Biochemist: The target is a DUF4424 domain-containing protein from Bacteroidota.

Target sequence: MKIFIGIFIGLMAITRIEAQPLTFYRESLNFEIDSSHFYVSGMYFLRNPNTKPGTTRILYPYVYETSQIETISVVNLLTMKKLDVLPVKKGHSFQLQVPGNDSVVLHIKYSHQHDGTRATYILTTTKFWHRPFDEADYTLRVKKGIVVEKLFLPPDTTWIDLDYIYYHWKRRNFMPESDFTIEFRPH

Starting minibinder: MTEDEFLEIASGASPDIAEILEDMFELAKKSGVGVWLLHVPNLPPKDEKALRKFFEAQERSRQ

Predicted starting complex, target first:
């Protein structure tokens, strides 16, 4: 009898400790650098693996002060609804409610002025989501006249289209180990 | 999680990470739901530990 009571109490304690409510399993990020700005337009694929609906707040962090961030937009692409964003010192936050066994695809856009030499996007992710991305797709386009000196990884492909030089990375089962960094200079 | 638990966790982090942890703690209080980072910067081991402790305490409190 005492053993059953102890086991029951232990099982109730274990079942009350939940893993994080969502799985972030895929991203597709588009970056642009022109003479004055760094632009980000990304798609973020999350799902709720639990049978119960989940509500959580996501903090989207920057290396920069939030006051430098322009035109932030967060849209749920499955509902086409724009989410309300709340700033913190170095980030924006927004709330998600995802039905049990369902998904959300976020489209997040922003820009900021750059200093003419460097742009950084915080890319390291999967240690705290407890899995690598199933897929990660990155595209950078750089306005002609800007000299790229260093990229966070060698690109898979590079091409030119109109006024831009494009760099592309495709990864599977990918755990980013560094931030997305671009070092450059005007010519 | 209590303010005392938070302060102990934050005291183990670098200033930059303690700032993020403070923002997350205040957001969680204001919103009444757990807060998660979409992306996490590269962290030295002490900061990684502090962030893990934060998420563990947050999960426990949301039960």

Structural biologist: All structures and binding effects here are computed and await experimental confirmation.

Biochemist: Is I20Y, in the binder's second helix, predicted to compromise binding relative to the starting design?

Structural biologist: No, it roughly matches it. Ile20 only grazes the target's Leu59, while the larger tyrosine rests against its Pro61. That contact apparently adds little here, so the starting design remains the current lead.

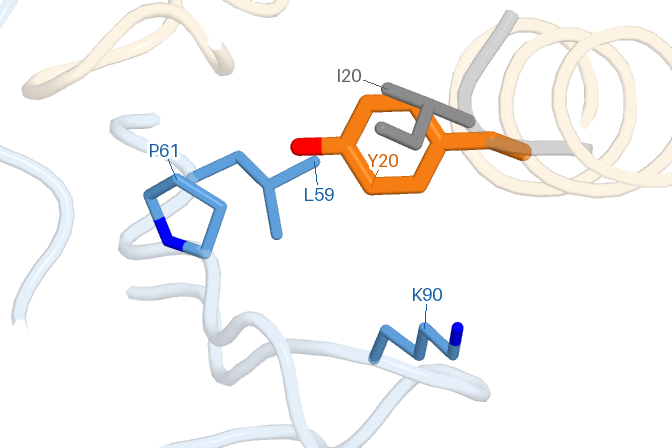
I20Y near target Leu59, Pro61 and Lys90, with the old side chain gray, the new one orange and target residues blue. Each close-up shows one of several predicted models, with close polar atoms joined by dashes; the discussion ignores those that don't recur across predictions.

Biochemist: Suppose I say G34P/W36K would impair recognition of the target. True?

Structural biologist: Not true; predicted recognition improves, making this the current lead. Pro34, just before the binder's strand, loses glycine's hydrogen bond to target Thr56 but keeps the backbone pairing with Arg57. Within the strand, Lys36 trades tryptophan's contacts with target Gln20 and Pro21 for contact with Trp129 and a hydrogen bond to Phe128's backbone. Proline may stiffen the approach while lysine adds an anchor, but their contributions can't be separated.

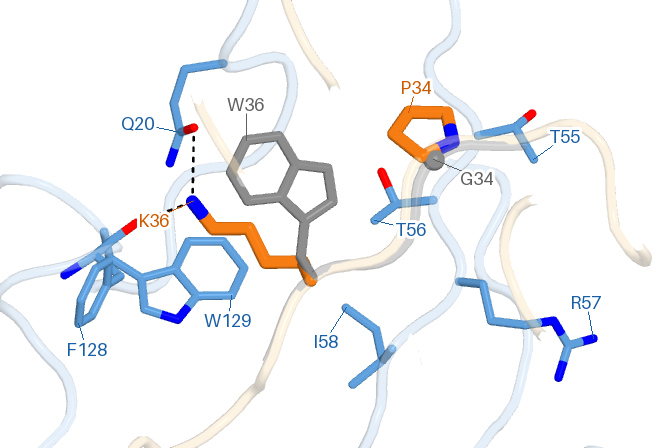
G34P/W36K with target Gln20, Thr56, Arg57, Phe128 and Trp129.

Biochemist: Is P41Y modelled as a tighter or looser binder than the current lead?

Structural biologist: Far looser. Pro41, in the loop after the binder's strand, touches target Ile122. Tyrosine keeps that, reaches Pro61 and adds hydrogen bonds with Tyr62 and Thr124. Those gains don't explain the drop; perhaps the loop needs proline's rigidity.

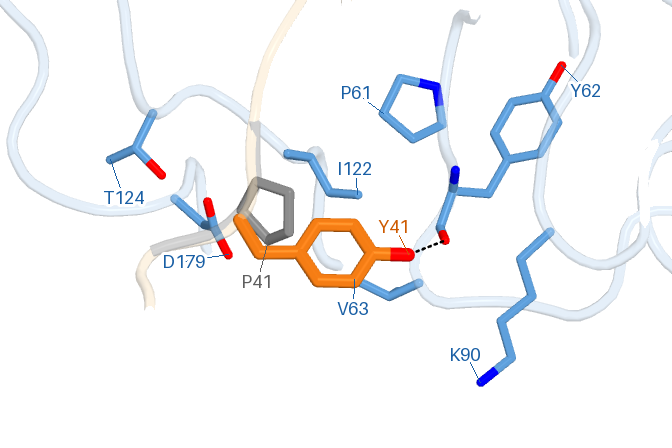
P41Y with target Pro61, Tyr62, Ile122 and Thr124.

Biochemist: Would H39D, in the same loop, compromise predicted binding?

Structural biologist: Yes, severely. His39 hydrogen-bonds to target Glu27 and Thr125 and nestles against Tyr44, Tyr121 and Ile122. Aspartate bonds to Tyr121 instead and puts a negative charge beside Glu27, so repulsion is a likely cause.

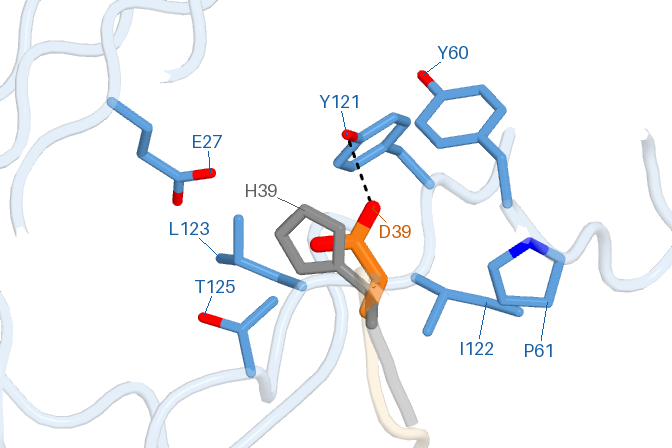
H39D with target Glu27, Tyr121, Ile122 and Thr125.

Biochemist: V35A would impair recognition. Do the predictions agree?

Structural biologist: They do, and the loss is large. Val35, in the binder's strand, brushes target Arg57 and Leu59. Alanine only skims Arg57, and the binder's Leu27 loses its contact with that arginine. Valine's branched side chain probably supports both the strand and the neighboring packing.

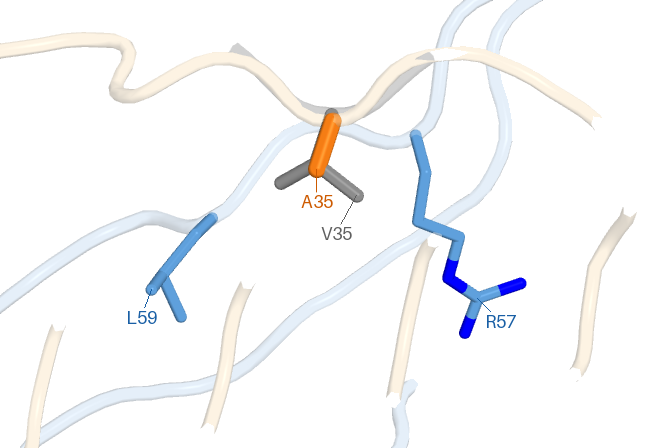
V35A with target Arg57 and Leu59.

Biochemist: Should we expect tighter or looser binding from V40I/L51F?

Structural biologist: Looser. Binder positions 40, in the loop, and 51, in the third helix, both touch target Phe128 before and after, and the backbone bonds to Thr124 persist. Two larger side chains might crowd that spot, but the contacts reveal no culprit.

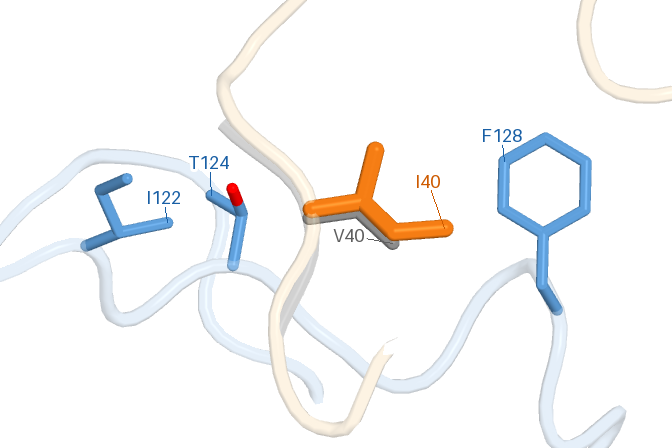
V40I with target Ile122, Thr124 and Phe128.

Biochemist: Does L37M, in the strand, compromise binding in the model?

Structural biologist: No, it's an improvement, and it joins G34P/W36K in the current lead. Like leucine, methionine lies against target Leu59 and Pro61, with a backbone hydrogen bond to Trp129. The binder's Met24 also gains contact with Leu59, so the flexible, unbranched chain may let this hydrophobic cluster settle better.

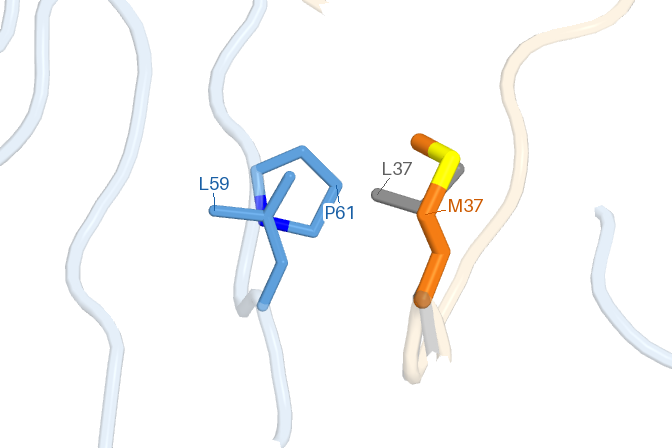
L37M with target Leu59 and Pro61.

Biochemist: True or false: H39G would impair recognition.

Structural biologist: True, predicted recognition suffers. Histidine's hydrogen bonds to target Glu27 and Thr125 vanish, and glycine makes only glancing contact around Ile122. The penalty is milder than with aspartate, plausibly because no repelling charge is introduced.

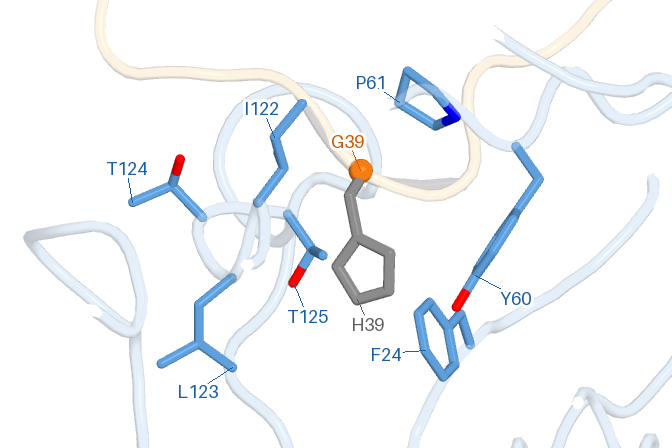
H39G with target Pro61, Ile122, Thr124 and Thr125.

Biochemist: Is I20Y/H39G predicted to be tighter or looser than the current lead?

Structural biologist: Neither; they are about level, so the lead stays. Gly39 again forfeits histidine's bonds, but Tyr20 meets target Pro61 and Lys90 and hydrogen-bonds to Tyr62's backbone. The binder's Glu19 also gains a salt bridge to Lys90. Tyrosine seems to offset the cost of glycine.

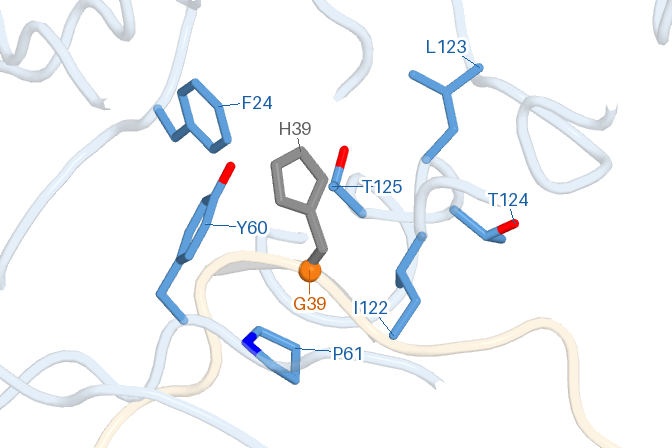
H39G, from the I20Y/H39G variant, with target Pro61, Ile122 and Thr125.

Biochemist: Does I20Y/D23I compromise computed binding?

Structural biologist: No, it about equals the lead, which stands. Tyr20 again engages target Pro61, Tyr62 and Lys90. One helical turn along, Ile23 keeps aspartate's contacts with target Val88 and Lys89 and adds Leu59, but cannot hydrogen-bond to Lys89's backbone. Gains and losses may cancel.

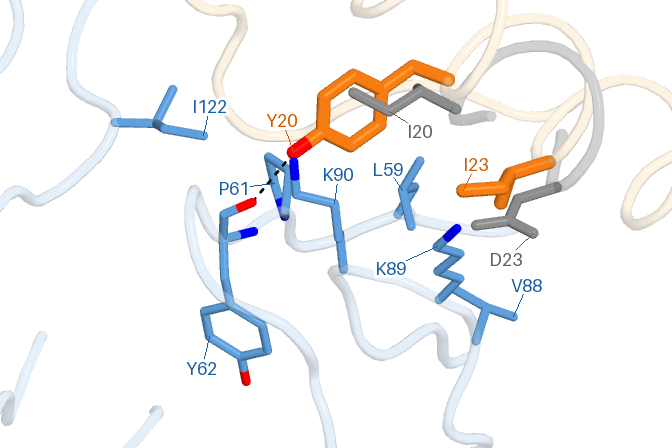
I20Y/D23I with target Leu59, Pro61, Tyr62, Val88, Lys89 and Lys90.

Biochemist: Then consider the claim that D23I alone would impair recognition.

Structural biologist: Not true; predicted recognition stays about steady, and the lead is unchanged. Isoleucine touches only target Val88, giving up Lys89 altogether. Aspartate's hydrogen bond therefore looks dispensable, perhaps because a hydrophobic side chain suits Val88.

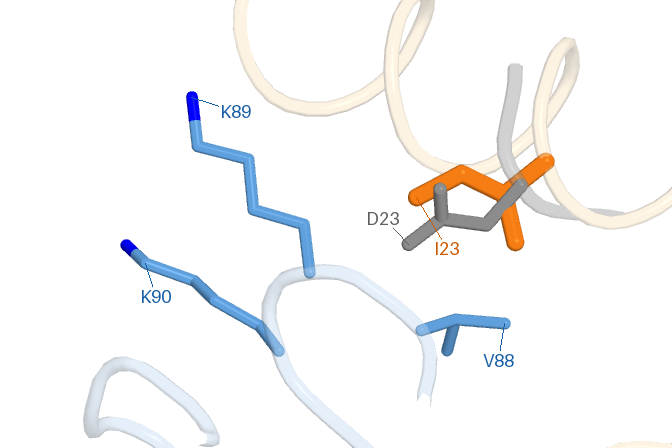
D23I with target Val88, Lys89 and Lys90.

Biochemist: Tighter or looser, by prediction, for D23E/P41V?

Structural biologist: Much looser. Glu23 preserves aspartate's contacts with target Val88 and Lys89, and Val41 still touches Ile122, though the binder's His39 loses some contact with Thr125. Given P41Y, I suspect the missing proline, but this pair doesn't isolate it.

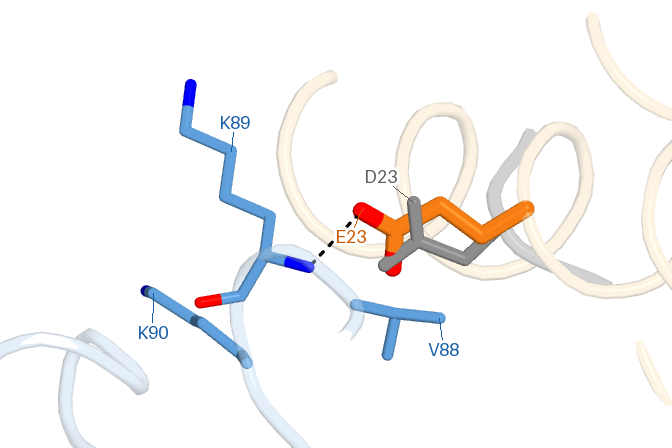
D23E with target Val88, Lys89 and Lys90.

Biochemist: Is D16E/S31G/E48K expected to compromise binding?

Structural biologist: Yes, greatly. In the binder's second helix, Glu16 loses aspartate's salt bridge to target Lys90, and Gly31 loses serine's faint contacts with Arg57 and Gln95. In the third helix, Glu48 pairs with target Lys127 and touches Phe128, whereas Lys48 sets positive against positive. That reversal is a plausible cause, but any of the three could contribute.

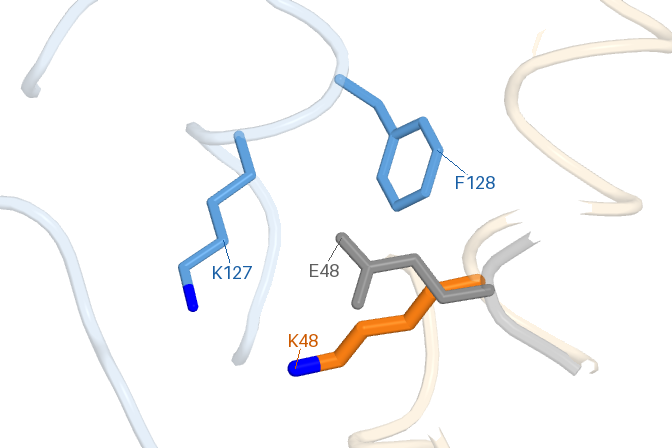
E48K with target Lys127 and Phe128.

Biochemist: I20Y alone, now on the lead carrying G34P/W36K/L37M, would impair recognition. True?

Structural biologist: True, it is predicted to be far worse. Where isoleucine grazes target Leu59, tyrosine contacts Leu59, Pro61 and His92 and hydrogen-bonds to Tyr60's backbone. The binder shifts its pose, and its Asp23 and Leu27 lose target Val88. Since the same mutation is neutral on the starting design, accommodating the ring seems to depend on its surroundings.

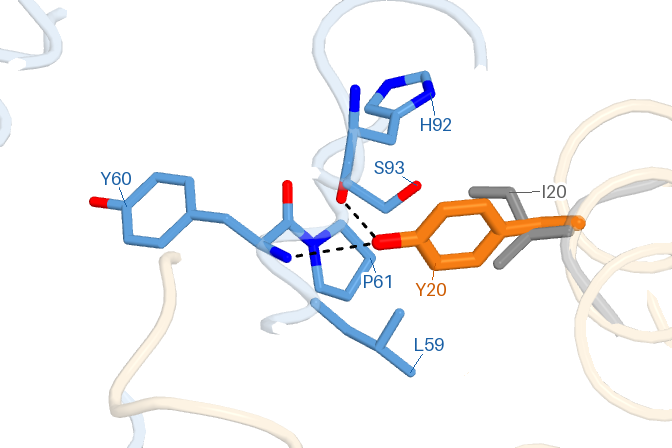
I20Y, with the old binder laid onto the new pose, near target Leu59, Tyr60, Pro61 and His92.

Biochemist: Is I20Y/H39G/F55Y a tighter or looser binder in the predictions?

Structural biologist: Tighter, so it becomes the current lead. Tyr20 engages target Pro61, Tyr62 and Lys90, and binder Glu19 pairs with Lys90, while Gly39 gives up histidine's bonds. Since I20Y/H39G only matches the previous lead, F55Y makes the difference in this background. Yet both phenylalanine and tyrosine at this third-helix position lie against target Phe128, so the contacts don't explain why.

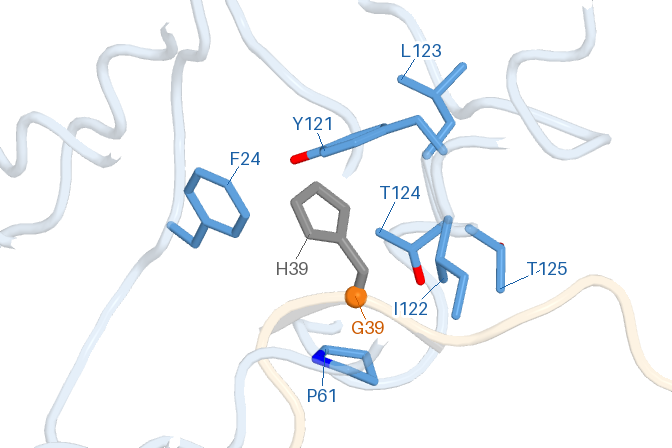
H39G, from the I20Y/H39G/F55Y variant, with target Pro61, Ile122 and Thr124.

Biochemist: Which design comes out best overall?

Structural biologist: That one, carrying I20Y/G34P/W36K/L37M/H39G/F55Y. Its modelled interface is confident, and it is predicted to bind far better than the start.

Final sequence: MTEDEFLEIASGASPDIAEYLEDMFELAKKSGVPVKMLGVPNLPPKDEKALRKFYEAQERSRQ

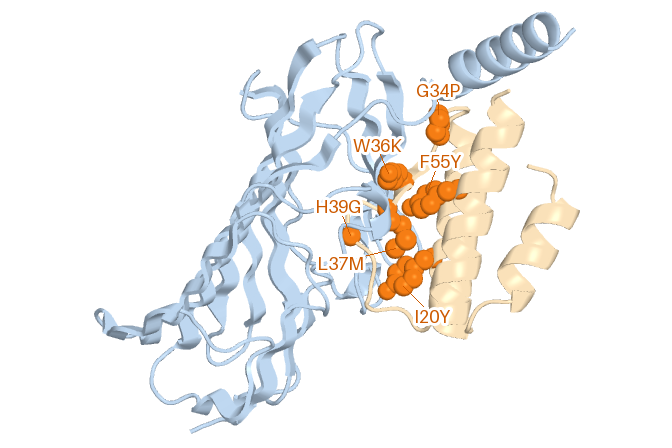
The whole final complex, with the target pale blue, the binder pale orange and side chains that differ from the start as orange spheres.

Biochemist: So what does this target want from a binder?

Structural biologist: The predictions favor backbone pairing between binder residues 34 to 38 and target Arg57 and Leu59, with valine at 35, flexible methionine at 37, and Pro34 and Lys36 as a pair. Hydrophobic Met24 and Leu27 cover target Leu59, and Leu38 sits among Phe24, Tyr44, Ile58 and Tyr60. Binder Val40, Leu51 and Tyr55 surround target Phe128, while acidic Glu19 and Glu48 meet target Lys90 and Lys127.

On the binder, position 23 tolerates aspartate or isoleucine. Histidine is preferred at 39 when changed alone, but glycine works alongside Tyr20, which itself depends on context. The predictions discourage aspartate at 39, shrinking Val35, enlarging positions 40 and 51 together and replacing Pro41. Less certainly, they also argue against a positive charge facing target Lys127.